Side-chain swaps in an antibody against 5-nitrosalicylic acid 1,2-dioxygenase

This site on bacterial 5-nitrosalicylic acid 1,2-dioxygenase consists mostly of loops, with charges of both signs set among nonpolar side chains. A binder has to cover the oily surface while compensating polar groups for the water they lose. Every structure and every change in binding described here comes from computer prediction, and none was measured experimentally.

Target sequence: MMEQPVYSAQAMEAARKDEAWGSLRWLASGRIGNAEGLTLGRVLIRKGAENPRHCHPNCEELLYLMRGRLEHTLGDETYTLEAGDTLRIPKGVFHNARSTGDEDADMIVAYDSADRQFVLEQP

Starting antibody variable domains: VH: QVQLVQSGAEVKKPGASVKVSCKASGYTFLYDPINWVRQAPRQGLEWMGMIAPLFGKTRYAQKFKDRVTMTRDTSTSTVYMELSSLRSEDTAVYYCARSDEYVDSFTTLPYWGQGTLVTVSS VL: DIVMTQTPLSLSVTPGQPASISCRSSESLDKGPGNPKLYWYLHKPGQPPQLLIYLVSNRFSGVPDRFSGSGSGTDFTLKISRVEAEDVGVYYCMQGTEYPVTFGGGTKVEIK

Here is the predicted structure of the unmutated complex.
Amino acid sequence: MMEQPVYSAQAMEAARKDEAWGSLRWLASGRIGNAEGLTLGRVLIRKGAENPRHCHPNCEELLYLMRGRLEHTLGDETYTLEAGDTLRIPKGVFHNARSTGDEDADMIVAYDSADRQFVLEQP
Amino acid sequence: QVQLVQSGAEVKKPGASVKVSCKASGYTFLYDPINWVRQAPRQGLEWMGMIAPLFGKTRYAQKFKDRVTMTRDTSTSTVYMELSSLRSEDTAVYYCARSDEYVDSFTTLPYWGQGTLVTVSS
Amino acid sequence: DIVMTQTPLSLSVTPGQPASISCRSSESLDKGPGNPKLYWYLHKPGQPPQLLIYLVSNRFSGVPDRFSGSGSGTDFTLKISRVEAEDVGVYYCMQGTEYPVTFGGGTKVEIK
Repeated sequence: MMEQPVYSAQAMEAARKDEAWGSLRWLASGRIGNAEGLTLGRVLIRKGAENPRHCHPNCEELLYLMRGRLEHTLGDETYTLEAGDTLRIPKGVFHNARSTGDEDADMIVAYDSADRQFVLEQP
Repeated sequence: QVQLVQSGAEVKKPGASVKVSCKASGYTFLYDPINWVRQAPRQGLEWMGMIAPLFGKTRYAQKFKDRVTMTRDTSTSTVYMELSSLRSEDTAVYYCARSDEYVDSFTTLPYWGQGTLVTVSS
Repeated sequence: DIVMTQTPLSLSVTPGQPASISCRSSESLDKGPGNPKLYWYLHKPGQPPQLLIYLVSNRFSGVPDRFSGSGSGTDFTLKISRVEAEDVGVYYCMQGTEYPVTFGGGTKVEIK
């Protein structure tokens, strides 16, 4: 039986993490204490901005783009996502996203680990 | 700049309790677990447990489970570690340390407080 | 609990010479996908511990490239290609693979 199964939007908004390129809301993870096997996040990338290139050695990522448009790198390839598209990011593959639409890009991200590893690409 | 500022040194008698605070600034407090690690004189580092501030969820090392309580006050961005039934072997410097999702996992500890000496003597 | 064993317990090193520190775990840290959760810290007198290496081999921001980490399974190594005066202190490995998080016993590095 779960201790507290409903985690309020107000709590998630209050804990929003702001970055130069946008923002993150971790909705569930082992890090915040409300998941044991998965990570779920909501990511905003500001119009014209991009996040740093990185990889997740231990988990696969699914990205669902709710609004906006992305140019998303995966290794040496680049893919365009429109609102409603889903991208699969394999574990260990360096990637990032640039917001290229007329509005901020807004997406849900899911990982098959409660403690996703994060490694920045080094030049 | 990320900072973790701990409360000052304490002297306690055996059987008493101590509560050490760790105030966070320079980052979004609620997302990253705060870990507590101690070092007794002439000894290595020993992990005591951690607290995830957003929902207050804790995990304690079994050795301390019955004597340690970790809490937080989200309004002041502060976590607390309380250790009860103190013994002379609990004399140590107590550190809080924060994980960072952009470094790695929640067990990676890039940021540490300055340490709090707790002395237990009769 | 996973026991972390460091060797040597101390090193006395001429400046500019290499140093190597071994960390051995009582169980394999290759538990699950991704990099083993193996870390290296330097604890200088009067300062809190500093993170040097995370996930076996990744240098933390600001850590000089003379520090490198390697290993897998139960055997891990920290190398300093040229020891400098500011490298003096006690080095600890740490595993985060299983709770409780555990540290090695430390390796004191001194300049001779």

H: marks the antibody's heavy chain and L: its light chain, while residues without a prefix belong to the target. Numbering runs sequentially along each chain and follows no antibody scheme. Each mutant is made from, and compared with, the working design, meaning the best so far.

1. What happens on swapping H:glutamate 101 to aspartate and H:tyrosine 102 to asparagine? H:Glu101 forms salt bridges with Lys17 and Arg116, hydrogen-bonds to Trp26 and touches Arg31. H:Tyr102 hydrogen-bonds to Glu19 and lies against Lys17, Leu24 and Phe118. Predicted binding is about the same, so the working design stands. The aspartate keeps Lys17, Trp26 and Arg31 but loses Arg116, and the asparagine only grazes the target. The contacts do not explain why these losses cost so little.

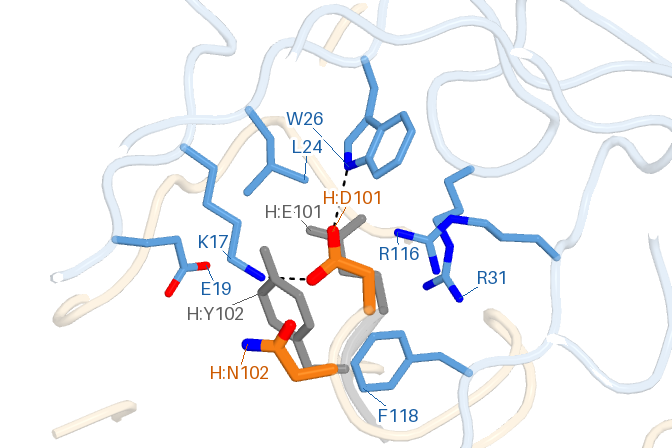
H:glutamate 101 to aspartate and H:tyrosine 102 to asparagine near Lys17, Glu19, Trp26 and Phe118, with old side chains gray, new ones orange and target residues blue. Dashes in these pictures mark polar contacts in a single prediction; the text counts only contacts that most of the models share.

2. How does a mutant fare with H:phenylalanine 106 to tyrosine and L:glycine 34 to glutamate? H:Phe106 rests on Gly30, Arg31 and Asp115, its backbone hydrogen-bonding to Asp115, while L:Gly34 bonds backbone to backbone with Pro57. The mutant is expected to bind about as well and is set aside. The tyrosine reproduces the old contacts, and the glutamate trades Pro57 for Asn58 and Gln117. Elsewhere, H:Lys57 gains Glu3 and Tyr7 as other contacts lapse, so gains may offset losses.

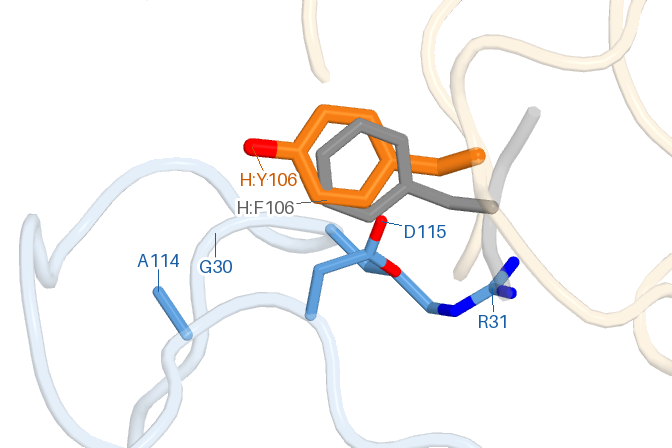
H:phenylalanine 106 to tyrosine beside Gly30, Arg31 and Asp115.

3. What about H:tyrosine 102 to glutamate with H:phenylalanine 106 to glutamine? The first ring touches Lys17, Glu19, Leu24 and Phe118, and the second Gly30, Arg31 and Asp115. No real change in binding is predicted, and neither swap is kept. H:Glu102 touches Phe118 but sits near the like charge of Glu19, while H:Gln106 retains the backbone bond to Asp115. Neither ring seems essential.

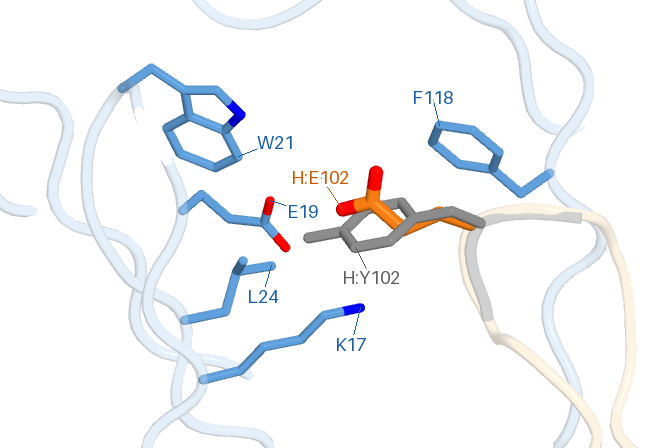
H:tyrosine 102 to glutamate among Lys17, Glu19, Leu24 and Phe118.

4. Does binding shift with H:aspartate 100 to threonine and H:serine 105 to threonine? H:Asp100 just brushes Lys17 and Arg31, while H:Ser105 hydrogen-bonds to Asp115 and, through its backbone, to Arg31. Modelled binding holds steady, and the working design stays. H:Thr100 remains peripheral. H:Thr105 keeps the backbone bond and leans on Asp115 and Gln117, which may make up for the lost hydrogen bond to Asp115.

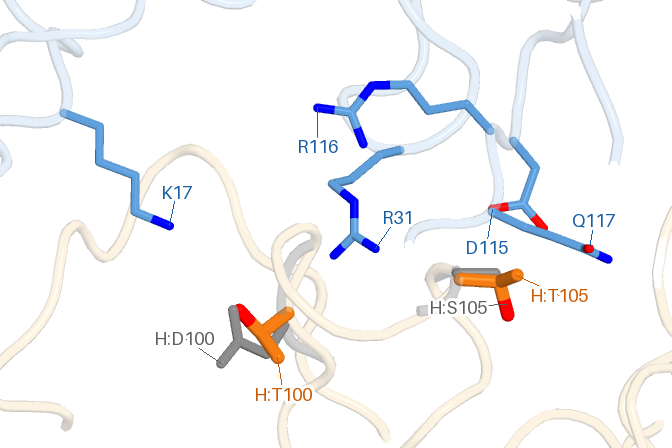
H:aspartate 100 to threonine and H:serine 105 to threonine, with Lys17, Arg31, Asp115 and Gln117.

5. What follows from swapping L:tyrosine 54 to glutamate? This framework tyrosine makes only glancing contact with Phe118. The mutant is expected to be a comparable binder and is not retained. The glutamate finds no lasting partner on the target, and although some heavy-chain contacts shift, the position probably lies too far out to matter much.

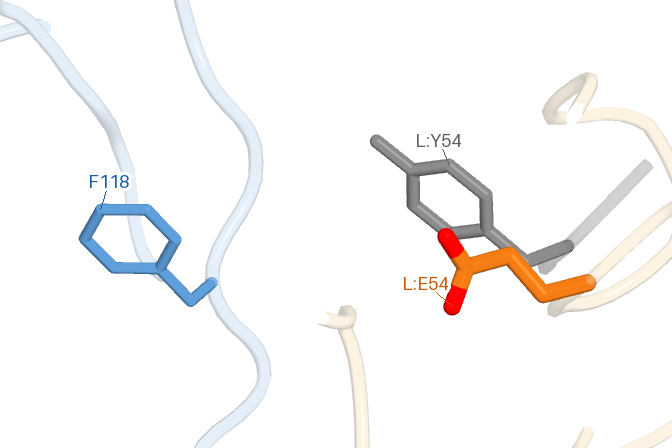
L:tyrosine 54 to glutamate, shown with Phe118.

6. What comes of H:tyrosine 31 to glycine together with H:phenylalanine 106 to isoleucine? H:Tyr31, in the first heavy-chain binding loop, hydrogen-bonds to the backbones of Ala15 and Trp26 and touches Lys17, Arg25 and Ile32. H:Phe106 meets Gly30, Arg31 and Asp115. This mutant is predicted to bind more tightly and becomes the working design. The glycine hardly reaches the target, the isoleucine preserves the old contacts, and H:Asp104 gains a backbone bond with Phe118. Shedding bulk may let the loops settle differently, but neither swap can be credited alone.

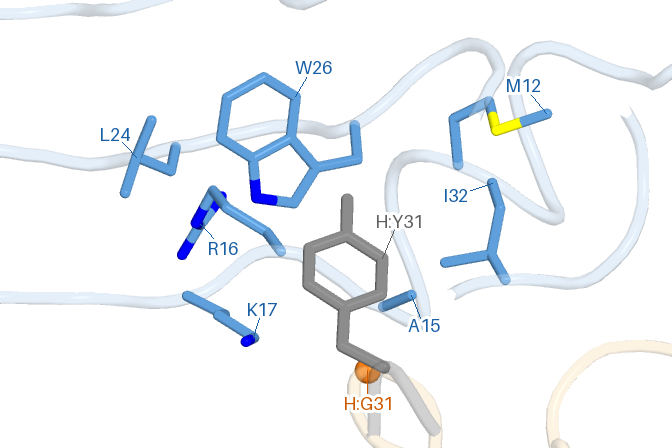
H:tyrosine 31 to glycine near Ala15, Lys17, Trp26 and Ile32.

7. How does the interface respond to swapping H:aspartate 32 to tyrosine? The aspartate now forms salt bridges with Lys17 and Arg31. Predicted affinity scarcely moves, so the aspartate stays. The tyrosine lies against Lys17 without either bridge, and H:Ser105 regains a hydrogen bond to Asp115. These contacts may compensate, or the bridges may barely repay the cost of displacing water.

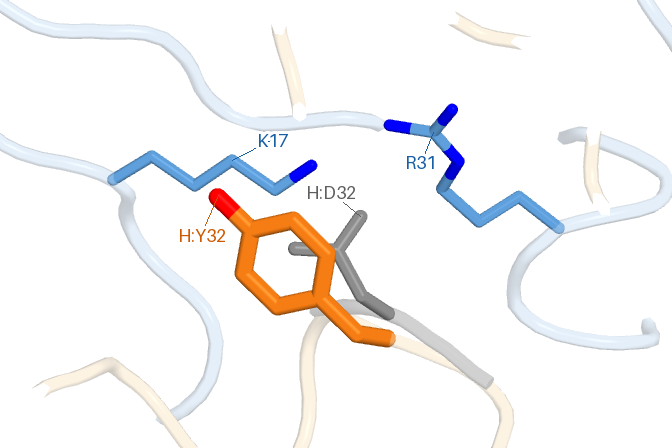
H:aspartate 32 to tyrosine beside Lys17 and Arg31.

8. What is the effect of swapping H:leucine 30 to tryptophan? The leucine sits against Ala14 and Ala15 on a target helix. A weaker binder is expected, and the swap is dropped. Tryptophan touches the same alanines, but H:Glu101 loses its bridge to Arg116 and H:Ile106 leaves Gly30. The large ring may nudge the antibody out of position, though the lost bridge is a doubtful explanation, since mutant 1 tolerates that loss.

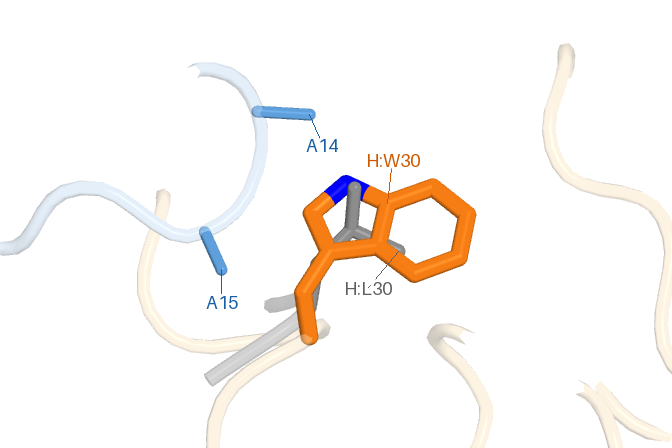
H:leucine 30 to tryptophan next to Ala14 and Ala15.

9. Does swapping L:leucine 55 to phenylalanine alter binding? This leucine, in the second light-chain binding loop, rests against Gln117. The two versions are predicted to bind similarly, and leucine remains. Phenylalanine meets the same glutamine and nothing new, so its extra surface apparently goes unused.

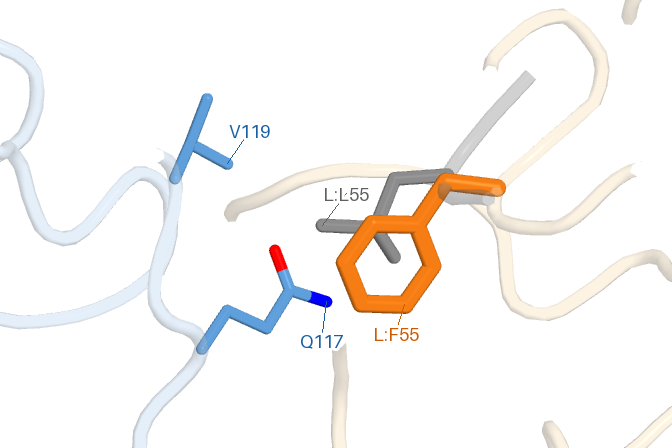
L:leucine 55 to phenylalanine with Gln117 and Val119.

10. What results from swapping H:leucine 54 to arginine? From the second heavy-chain binding loop, the leucine contacts Ala15 and Ile32. The mutant is predicted to bind more weakly and is discarded. Arginine keeps those partners and adds a hydrogen bond to the backbone of Ala11. That bond probably fails to pay for bringing a charge onto a nonpolar patch.

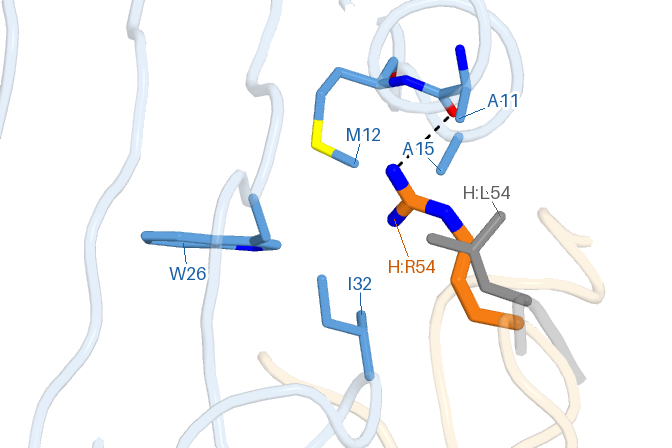
H:leucine 54 to arginine near Ala11, Ala15 and Ile32.

11. And what of its neighbor, with H:phenylalanine 55 to lysine? The ring nestles among Tyr7, Met12, Ile32 and Asn34. This mutant is expected to be a weaker binder, so phenylalanine stays. Lysine holds on to Tyr7 alone, while H:Leu54 loses Ala15 and H:Lys57 loses Gly33. A narrow, charged chain seems a poor substitute for a broad hydrophobic face that helps seat the loop.

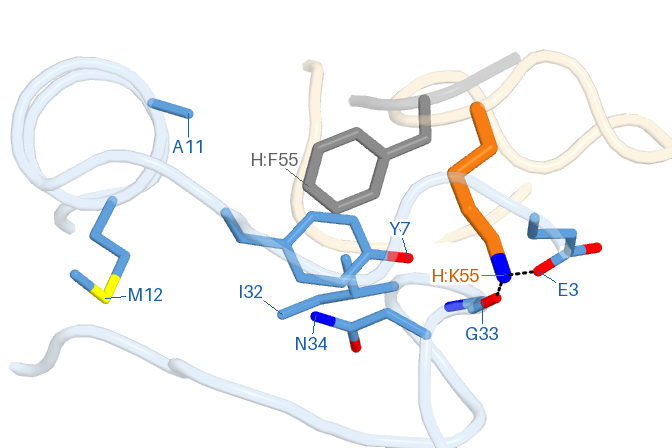
H:phenylalanine 55 to lysine among Tyr7, Met12, Ile32 and Asn34.

12. How does swapping L:asparagine 35 to leucine turn out? The asparagine, in the first light-chain binding loop, touches Pro57 and hydrogen-bonds through its backbone to Gln117. The prediction is that it binds more tightly with leucine, which joins the working design. The contacts are unchanged and offer no direct explanation. Plausibly, a hydrocarbon side chain suits the proline ring better than an amide that must give up water.

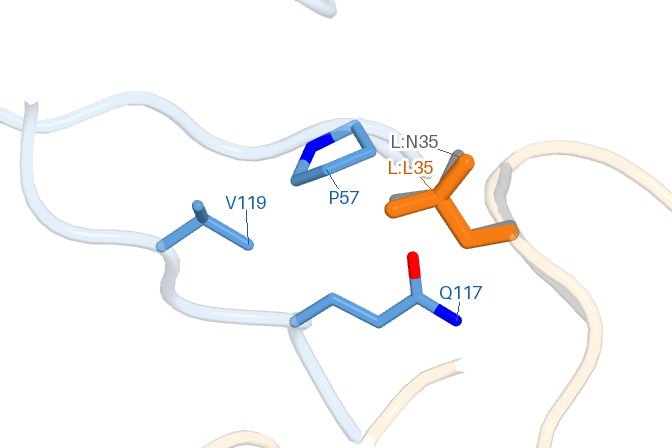
L:asparagine 35 to leucine beside Pro57, Gln117 and Val119.

13. What does swapping H:serine 105 to lysine do? The serine's backbone, in the third heavy-chain binding loop, hydrogen-bonds to Arg31. With lysine the antibody is predicted to bind more weakly, and serine is retained. Lysine forms a salt bridge with Asp115, but the bond to Arg31 disappears, as do the backbone bonds from H:Asp104 to Phe118 and from H:Ile106 to Asp115. Accommodating the long side chain likely disturbs the loop more than the charge pair is worth.

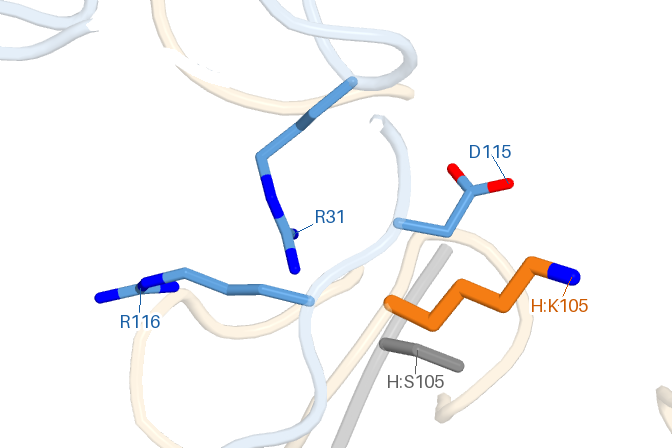
H:serine 105 to lysine with Arg31, Asp115 and Arg116.

14. Where does swapping H:aspartate 104 to glycine lead? The aspartate bonds backbone to backbone with Phe118. The mutant is expected to be a stronger binder and takes over as the working design. Glycine keeps that bond, while L:Asn58 gains Val119 and H:Ile106 loses Gly30. Since the bond needs no side chain, glycine may ease the loop's conformation or remove a charge that has no partner on the target.

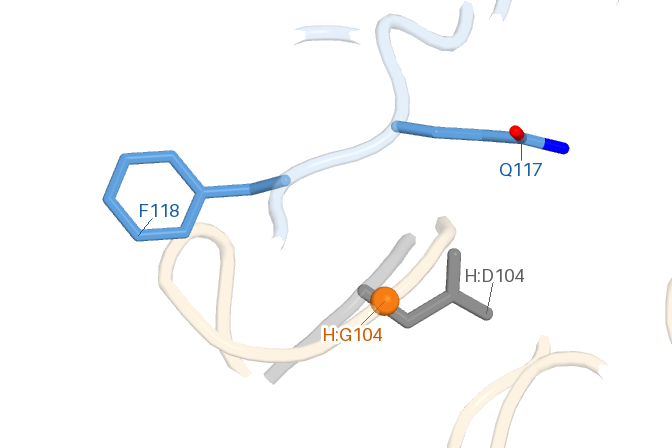
H:aspartate 104 to glycine next to Gln117 and Phe118.

15. What happens when H:isoleucine 106 to alanine is paired with L:lysine 37 to glutamate? The isoleucine touches Arg31 and Asp115, and the lysine forms a salt bridge with Asp115. Computed binding is roughly level, and neither swap carries forward. Alanine keeps Arg31 and the backbone bond to Asp115. The glutamate faces the like charge of Asp115, a cost perhaps offset by its hydrogen bond to Gln117 and a new one from the backbone of L:Pro33 to Lys91.

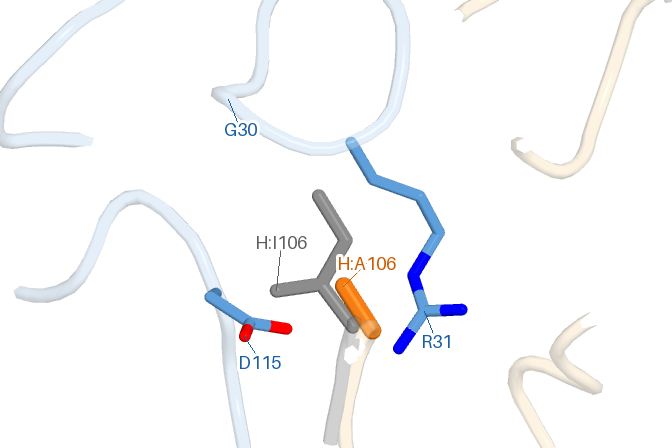
H:isoleucine 106 to alanine near Gly30, Arg31 and Asp115.

16. How does a mutant with H:glutamate 101 to glutamine compare? The glutamate pairs with the charges of Lys17 and Arg116, hydrogen-bonds to Trp26 and touches Arg31. About equal binding is predicted, leaving the working design as it is. Glutamine loses the salt bridges yet still touches Lys17 and Arg31, bonds to Trp26, and reaches Arg116 with a backbone hydrogen bond. As aspartate also keeps the Trp26 bond, hydrogen bonding may matter more here than charge.

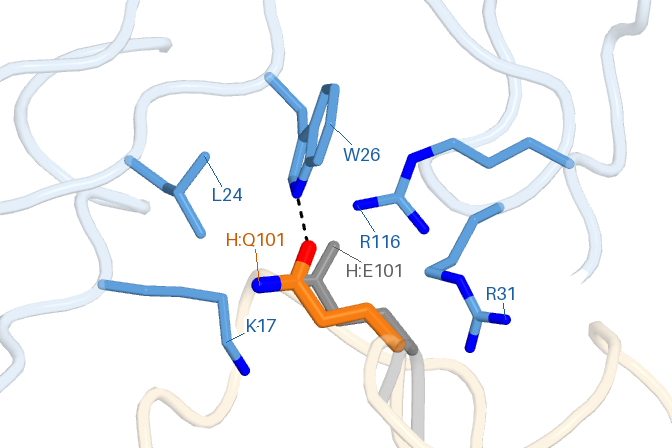
H:glutamate 101 to glutamine among Lys17, Trp26, Arg31 and Arg116.

17. What comes of swapping L:leucine 35 to methionine? The leucine lies on Pro57, with its backbone bonded to Gln117. The mutant is expected to bind much as before, and leucine stays. Methionine makes the same contacts, consistent with either nonpolar side chain suiting this spot better than asparagine.

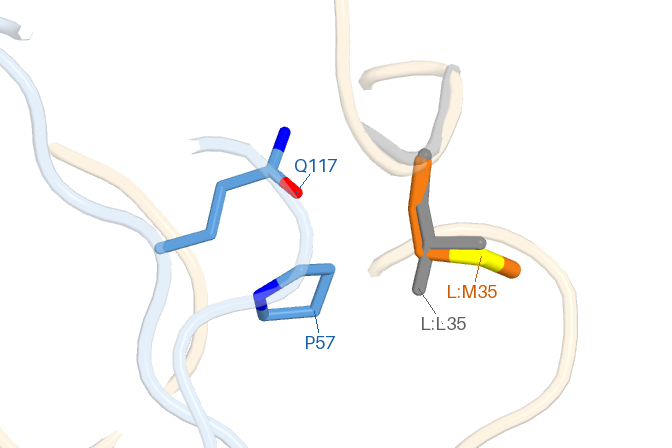
L:leucine 35 to methionine beside Pro57 and Gln117.

The best design overall is mutant 14, which carries H:tyrosine 31 to glycine, H:aspartate 104 to glycine, H:phenylalanine 106 to isoleucine and L:asparagine 35 to leucine. It is predicted to bind far more tightly than the starting antibody, and its interface is modelled with confidence.

Final sequences: VH: QVQLVQSGAEVKKPGASVKVSCKASGYTFLGDPINWVRQAPRQGLEWMGMIAPLFGKTRYAQKFKDRVTMTRDTSTSTVYMELSSLRSEDTAVYYCARSDEYVGSITTLPYWGQGTLVTVSS VL: DIVMTQTPLSLSVTPGQPASISCRSSESLDKGPGLPKLYWYLHKPGQPPQLLIYLVSNRFSGVPDRFSGSGSGTDFTLKISRVEAEDVGVYYCMQGTEYPVTFGGGTKVEIK

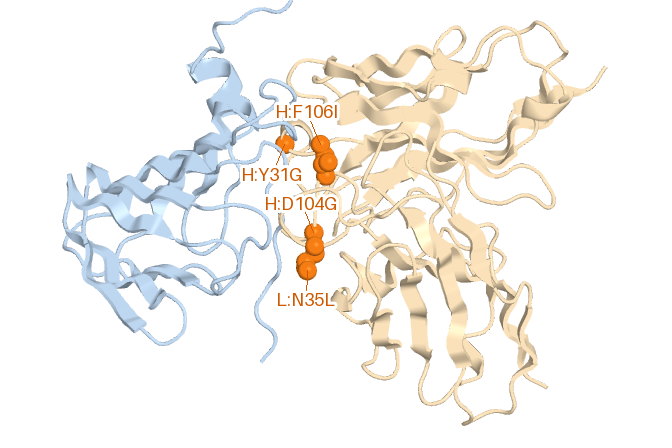
The whole final complex, with the target pale blue, the antibody pale orange and side chains that differ from the start as orange spheres.

Against this target, the predictions favor nonpolar side chains on the nonpolar patches: H:Phe55 against Tyr7, Met12 and Ile32, H:Leu54 against Ala15 and Ile32, H:Leu30 on the helix alanines, and leucine or methionine at L:35 over Pro57. They disfavor positive charge at H:54 or H:55 and the bulk of tryptophan at H:30.

In the third heavy-chain loop, they favor preserving the backbone bonds to Phe118 and Asp115, with glycine at H:104 and a small residue such as serine at H:105, where lysine is best avoided despite its salt bridge. H:101 suits a polar side chain that hydrogen-bonds to Trp26. Glycine at H:31 and isoleucine at H:106 are favored as a pair, although H:106 accepts varied side chains in other combinations. The salt bridges from H:Asp32, H:Glu101 and L:Lys37 appear replaceable in the mutants tried, so the predictions put hydrophobic fit and backbone hydrogen bonds ahead of charge pairing.